Mutating a minibinder against CinA

The starting design was a 91-residue minibinder modelled against damage-inducible protein CinA from Alphaproteobacteria, possibly just one domain of that protein.

Target: MKQLTQSAINLIEICKQKNLKIGTAESCTGGLISSIITSISGSSEVFELGYVTYSNQSKIDLLKVNYRDIQDYGAVSRVVCSQMSSNIISLHPNINLSIAVSGIAGPKSDDTKKEVGLVYVSVSLNKKTLCKEYKFGEIGRDNVRLNTSIEAFEISYELASQL

Starting design: MGDYSEEELEELIEEAEVDEDGLRLRLKAEEGEKFLSIDPENDRAILALDPDEAYPVNISDLSEEVKEEIRENEEDNPAKVMLIISEVINQ

Co-folded model of the target and the binder:
Amino acid sequence: MKQLTQSAINLIEICKQKNLKIGTAESCTGGLISSIITSISGSSEVFELGYVTYSNQSKIDLLKVNYRDIQDYGAVSRVVCSQMSSNIISLHPNINLSIAVSGIAGPKSDDTKKEVGLVYVSVSLNKKTLCKEYKFGEIGRDNVRLNTSIEAFEISYELASQL
Amino acid sequence: MGDYSEEELEELIEEAEVDEDGLRLRLKAEEGEKFLSIDPENDRAILALDPDEAYPVNISDLSEEVKEEIRENEEDNPAKVMLIISEVINQ
């Protein structure tokens, strides 16, 4: 919790400094990322909106994820998660930094080929998109969601700091 | 942005798995997944060639030559794939 809150504070501070606006697309974290951001004083200067696209259809309808990519790769995949973050910027020109997460928090996996704790975190800054794969393992649903959120904030901070 | 030599691009195309209408391409990679996904209905394309990095573009921002290749709805065509990848990388 302390690391999570500190990572979010760091992100908010650099986004204020760099005049960046944040959008999120959450699946496995269920709104945790946006909840932590909005719990911090001053976040309204940088946080624009968040999607909780928990179902495959909501990813298609709201974020315009390619339906065929979900069929071929699954929702927990690099190709789908990258679209979740990059499409936010296309859909919302006032957003510069978008954070998307998709993964299997557990306790069971929906996919016989993908293990619990597999998570993709995708961050888009303008036209640049970075998508990382994590294999947290069976560390518990709450811990997968927590670690995903920490990594999302840290990747976002790193990308913003390079401006 | 990312730079690929002509030889590297040729290898990617040679190992590619392309769907029926050439709109989605899965590129084989030992350490990760490389792909090109083209979605004309949503005016989007996205290319991933390096681990972790992706290149999203609006199709409408691409050259008329590339947009015409996307519209032709042809089977797997190496020259088409090379042209699209080369332009997307340079956006």

The binder's sheet lay against a helical patch of the target, running from target Asn66 to Ser90. At one edge, binder Asp52 and Ala54 made backbone hydrogen bonds to the target strand carrying Cys131 and Thr129. All structures and binding outcomes here were computed, and none was measured. Mutations always refer to the binder.

Round 1. Ser37Pro, Arg44Met and Asp52Glu were applied to the starting design. Ser37 had hydrogen-bonded to target Asn66 and Asp69, and Arg44 to target Ser86 and Asn87, while Asp52 formed a salt bridge with target Arg78. Predicted binding was far weaker, and the starting design remained the working design. No reliable pose emerged. Proline disrupts strands and methionine lacks arginine's hydrogen-bond donors, so either could have contributed.

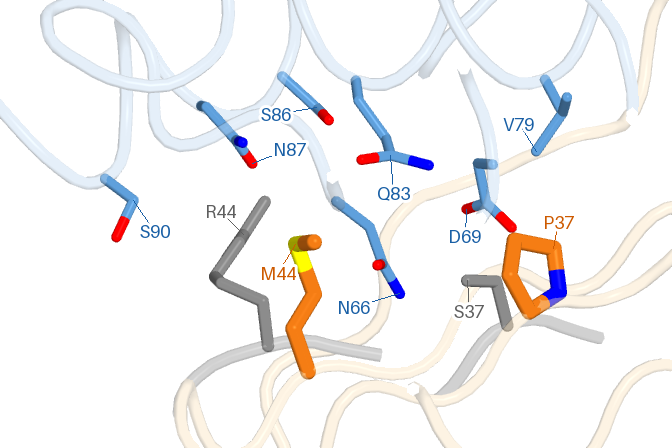
Arg44Met and Ser37Pro on the earlier pose near target Asn66, Asp69, Ser86 and Asn87, with old side chains gray, new ones orange and target residues blue. Each close-up shows one of several predicted models, with close polar atoms joined by dashes; the discussion ignores those that don't recur across predictions.

Round 2. Arg24Gln came with Ile38Leu and Glu53His. Arg24 had rested against target Arg68 and paired with target Asp72; the other two only grazed the target. The calculation strongly disfavored the set, which was dropped. The binder could not be placed with confidence, perhaps partly because neutral glutamine cannot form a salt bridge.

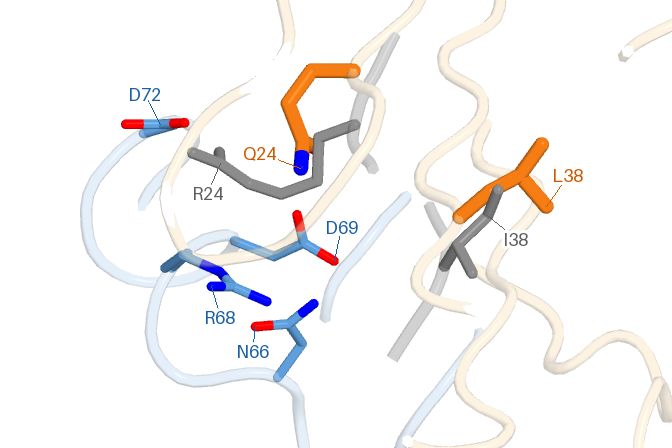
Arg24Gln and Ile38Leu on the earlier pose, near target Asn66, Arg68 and Asp72.

Round 3. The mutations were Glu33Gln, Asn42Lys and Ala54Gly, at residues that had touched target Tyr73, Lys64 and Thr129, respectively. Predicted binding became much weaker, so none was kept. The pose was uncertain. Glycine may have loosened the paired strand, and the new lysine may have repelled target Lys64.

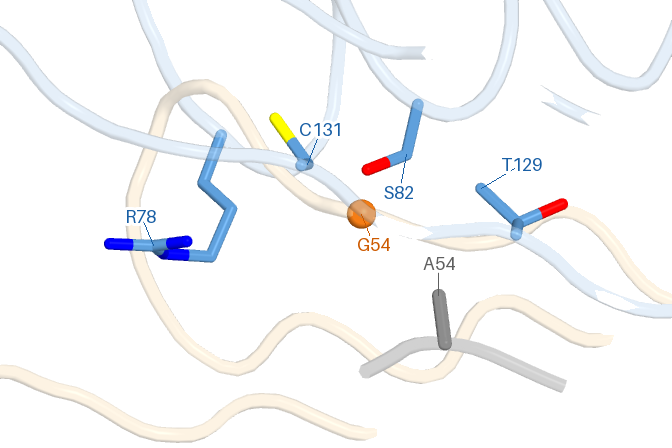
Ala54Gly on the earlier pose, near target Thr129 and Cys131.

Round 4. Arg26Ile replaced a side chain lying against target Tyr73, and Phe35Met replaced a ring resting on target Arg78 and Val79. Predicted binding was weaker, and the pair was set aside. The binder adopted a different pose, with Ile26 out of steady contact and Met35 just brushing target Tyr73. The original side chains had probably helped fix its orientation.

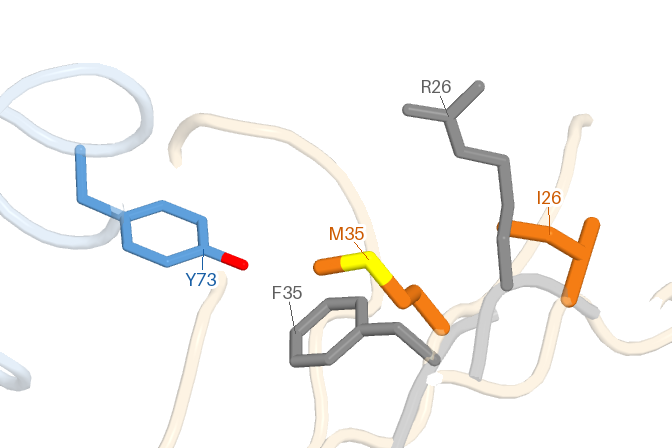
Phe35Met and Arg26Ile near target Tyr73, with the old binder laid onto the new pose.

Round 5. Arg71Lys, Glu75Lys and Met82Leu altered helical positions that had no steady contact with the target. The calculation favored this variant, and it became the working design. The new residues also stayed off the interface. Elsewhere, binder Glu33 gained packing and a hydrogen bond with target Arg78, while binder Glu17 came near the like-charged target Asp72. Any benefit was presumably indirect.

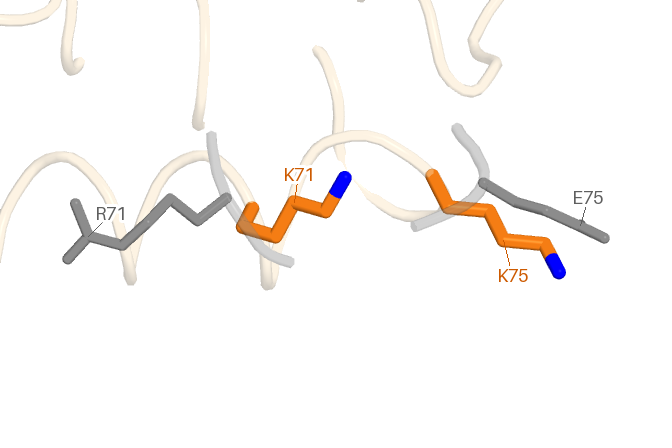
Arg71Lys and Glu75Lys, with the old binder laid onto the new pose and no target residue close enough to draw.

Round 6. Asp21Gly and Asp52Glu changed two loops. Asp21 had formed a salt bridge with target Arg68, and Asp52 a backbone hydrogen bond with target Cys131. Predicted binding was far stronger, and both were carried forward. Gly21 hardly reached target Arg68, but Glu52 kept the backbone bond and added packing against target Lys132. Nearby, binder Pro51 and Tyr55 gained contacts with target Arg78 and Lys128. Glutamate's longer reach may have helped, although it was also present in round 1, and glycine's flexibility could have mattered too.

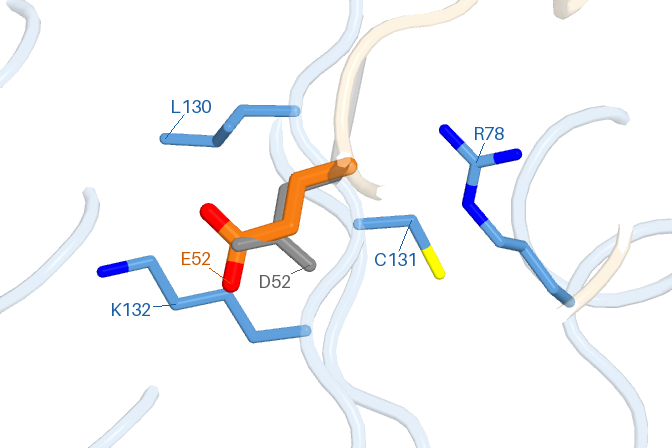
Asp52Glu beside target Arg78, Cys131 and Lys132.

Round 7. Arg24Lys, Phe35His, Glu53Asp and Ala54Ser were tried together. Arg24 had paired with target Asp69 and Asp72, Phe35 had covered target Arg78 and Val79, Glu53 had paired with target Lys128, and Ala54 had lain against target Thr129. The variant was heavily disfavored by the calculation and discarded. No dependable pose was found. Every charge was nominally preserved, suggesting that length, shape or polarity mattered.

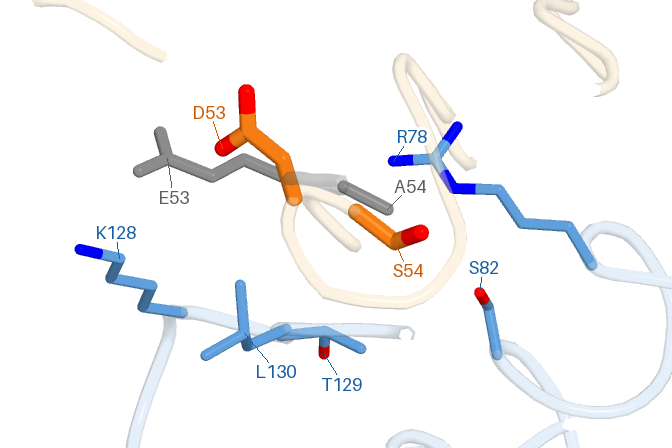
Ala54Ser and Glu53Asp on the earlier pose, near target Lys128 and Thr129.

Round 8. Glu33Phe and Ala54Lys came next. Glu33 had hydrogen-bonded to the backbone of target Arg78 and Val79, and Ala54 had paired with target Thr129. Much weaker predicted binding left the working design unchanged. The model settled on no clear pose. Phenylalanine cannot reproduce those hydrogen bonds, and lysine may have fitted poorly at the strand junction.

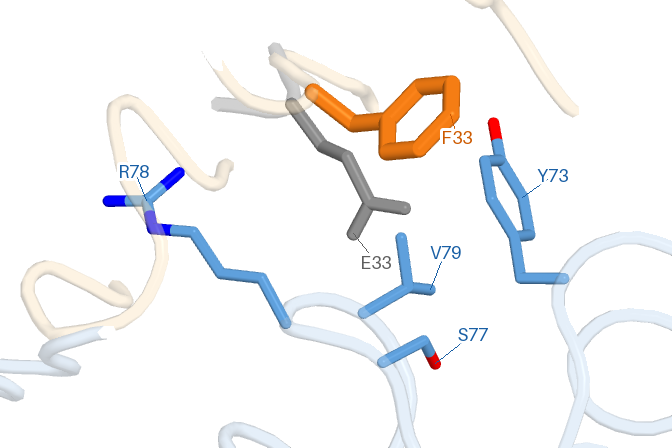
Glu33Phe on the earlier pose, near target Tyr73, Arg78 and Val79.

Round 9. This round combined Leu25Ile, Phe35Tyr, Asp39Met and Glu53Asp. The old residues had grazed target Tyr73, covered Arg78 and Val79, touched Asn66 and paired with Lys128, respectively. Predicted binding was far weaker, and the set was rejected. Ile25 lost contact, Tyr35 held only target Val79, and Met39 shifted to target Gln83. Asp53 kept its salt bridge but lost its packing, and binder Glu33 lost contacts with target Arg78. New contacts elsewhere apparently did not compensate.

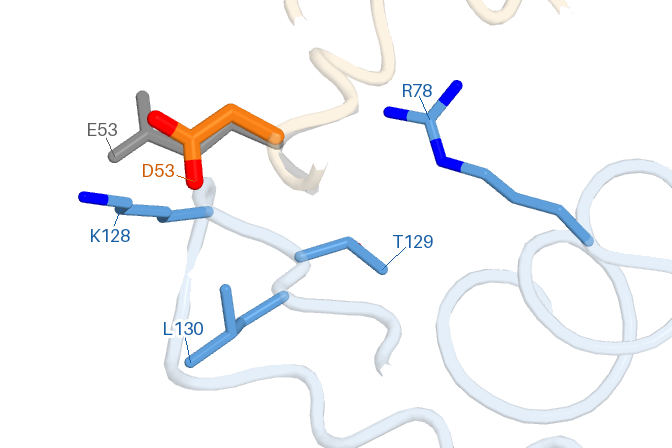
Glu53Asp near target Arg78 and Lys128.

Round 10. Val66Ile and Leu83Glu changed two helical residues, neither in steady contact with the target. The calculation disfavored the pair, and the working design stayed as it was. Both positions remained off the interface, and binder Asp19 gained contact with target Arg68. These contacts did not explain the result.

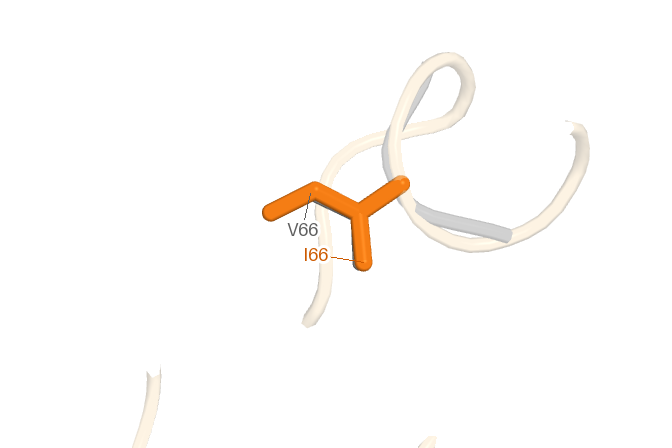
Val66Ile, with no target residue close enough to draw.

Round 11. Arg44Thr was paired with Asn58His. Arg44 had hydrogen-bonded to target Ser86 and Asn87 and leaned on Ser90, which Asn58 only skimmed. Predicted binding turned out far weaker, so neither was retained. His58 now rested on target Ser90, but Thr44 scarcely reached the helix, and binder Ser37 lost its bond to target Asn66. Threonine was probably too short to replace arginine's network.

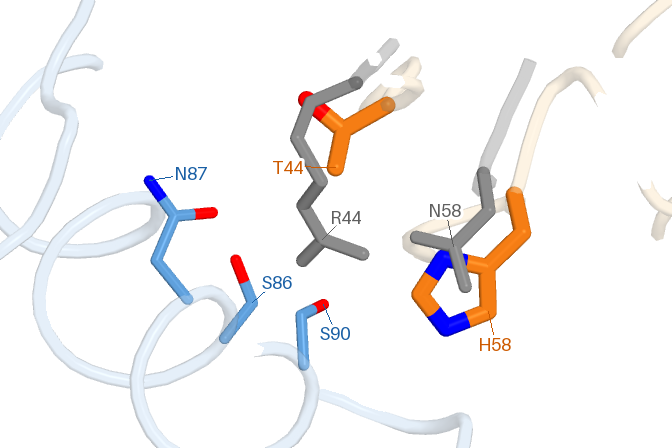
Arg44Thr and Asn58His beside target Ser86, Asn87 and Ser90.

Round 12. Asp3Lys and Val18Ala were combined with Val66Ile and Leu83Glu. None of the old residues had steadily touched the target. Predicted binding was stronger, and all four entered the working design. The new side chains made no steady contacts either. Binder Glu31 gained packing on target Tyr73, Glu33 traded its hydrogen bond and packing with target Arg78 for a salt bridge, and Arg24 lost its pairing with target Asp69. Comparison with round 10 pointed to Asp3Lys, Val18Ala or both, presumably acting through fold or overall charge.

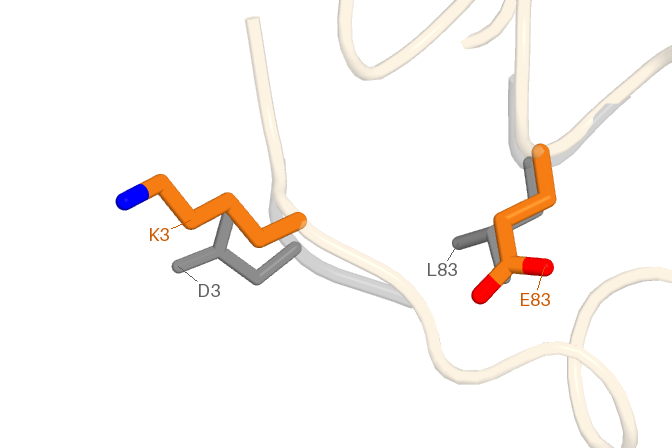
Asp3Lys and Leu83Glu, with no target residue close enough to draw.

Round 13. Arg44Glu and Ile46Phe changed the arginine bonded to target Ser86 and Asn87 and the isoleucine seated on target Ser82. The calculation strongly disfavored them, and they were dropped. Glu44 made only glancing contact, Phe46 lay against target Gln83 and Ser86, and binder Ala54 lost its packing on target Thr129. Glutamate lacks arginine's donors, and the larger ring may have displaced the sheet.

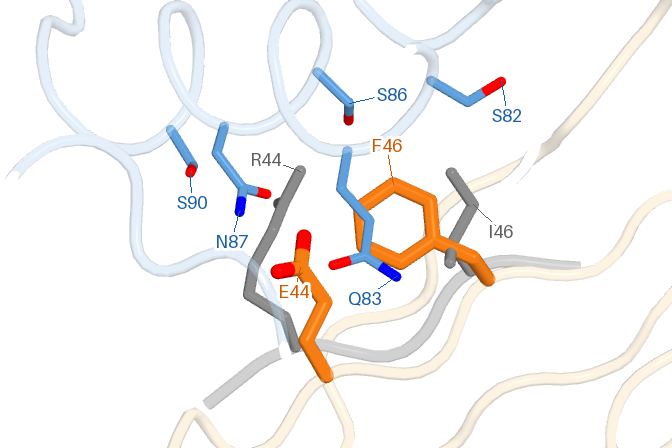
Ile46Phe and Arg44Glu beside target Ser82, Gln83, Ser86 and Asn87.

Round 14. Arg24Tyr, Ser37Tyr and Ala54Tyr were introduced with Asn58Thr. The old residues had paired with target Asp72, bonded to Asn66 and Asp69, paired with Thr129 and skimmed Ser90, respectively. Predicted binding was much weaker, and the working design stood. No trustworthy pose was obtained. Rings in place of two small residues may have crowded the interface.

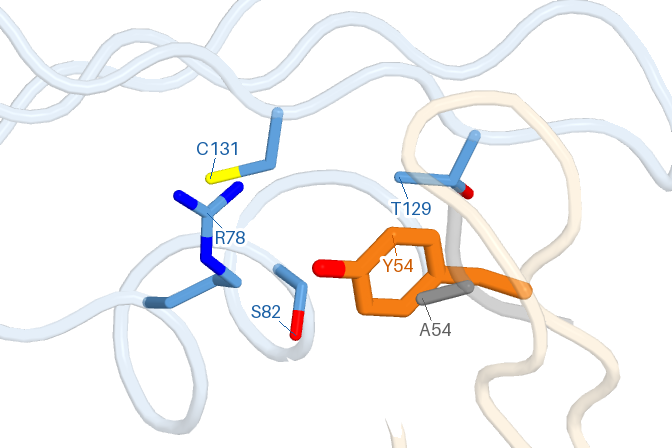
Ala54Tyr near target Ser82, Thr129 and Cys131.

Round 15. The mutations were Arg26Met, Glu31Leu, Glu33Tyr and Ala54Leu. Arg26 and Glu31 had touched target Tyr73, Glu33 had paired with target Arg78, and Ala54 with target Thr129. Heavily disfavored by the calculation, this variant was not kept. Its placement was unresolved. Losing three charged contact residues could have been responsible, as could the change at the strand junction.

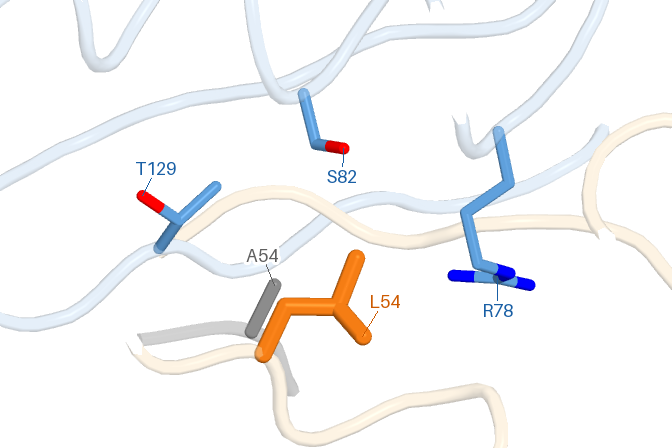
Ala54Leu on the earlier pose, near target Arg78, Ser82 and Thr129.

Round 16. Arg24Lys, Glu33Asp and Arg44Phe replaced the partners of target Asp72, Arg78 and the Ser86–Asn87 pair, respectively. Predicted binding was far weaker, and none was adopted. Lys24 kept the salt bridge, but the shorter Asp33 barely reached target Arg78. Phe44 lay against target Lys64, Asn87, Ser90 and Leu91 without hydrogen bonding, and binder Arg26 and Glu31 left target Tyr73. The added nonpolar packing seemingly could not make up for these losses.

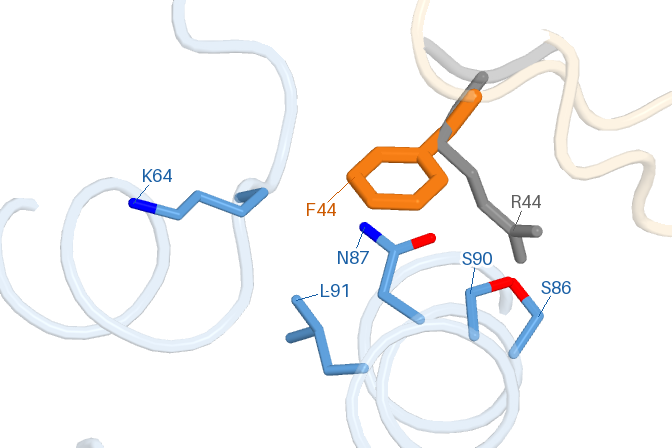
Arg44Phe among target Lys64, Asn87, Ser90 and Leu91.

The best design overall came from round 12 and carried the mutations of rounds 5, 6 and 12. Its interface was modelled with confidence, and its predicted binding was far stronger than that of the starting design.

Final design: MGKYSEEELEELIEEAEADEGGLRLRLKAEEGEKFLSIDPENDRAILALDPEEAYPVNISDLSEEIKEEIKENEKDNPAKVLEIISEVINQ

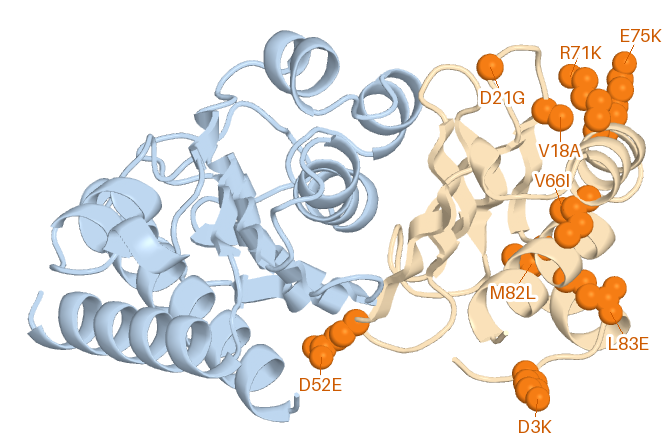
The whole final complex, with the target pale blue, the binder pale orange and side chains that differ from the start as orange spheres.

The predictions favored a largely polar binder sheet with a few well-fitted nonpolar contacts. Along the target helices, this meant binder Arg44 donating hydrogen bonds to target Ser86 and Asn87, and a small Ser37 bonding to target Asn66 and Asp69. Binder Arg24 paired with target Asp72, Glu33 with Arg78, and Asp19 with Arg68. Packing came from binder Arg26 and Glu31 on target Tyr73, Phe35 on Val79, and Ile46 on Ser82.

At the target strand, the favored design kept backbone bonds from binder Glu52 and Ala54 to target Cys131 and Thr129, with long acidic side chains at binder positions 52 and 53 meeting target Lys132 and Lys128. Variants that replaced Ala54 with anything tried, smaller or larger, had no reliable pose.

Because mutations always came in groups, each single-position preference is an inference. With that limit, the predictions argued against replacing binder Arg24, Arg44, Phe35 or Ala54, shortening Glu33 or Glu53, or putting proline or a bulky ring at position 37. They favored preserving this contact core while exploring the loops and positions away from the interface.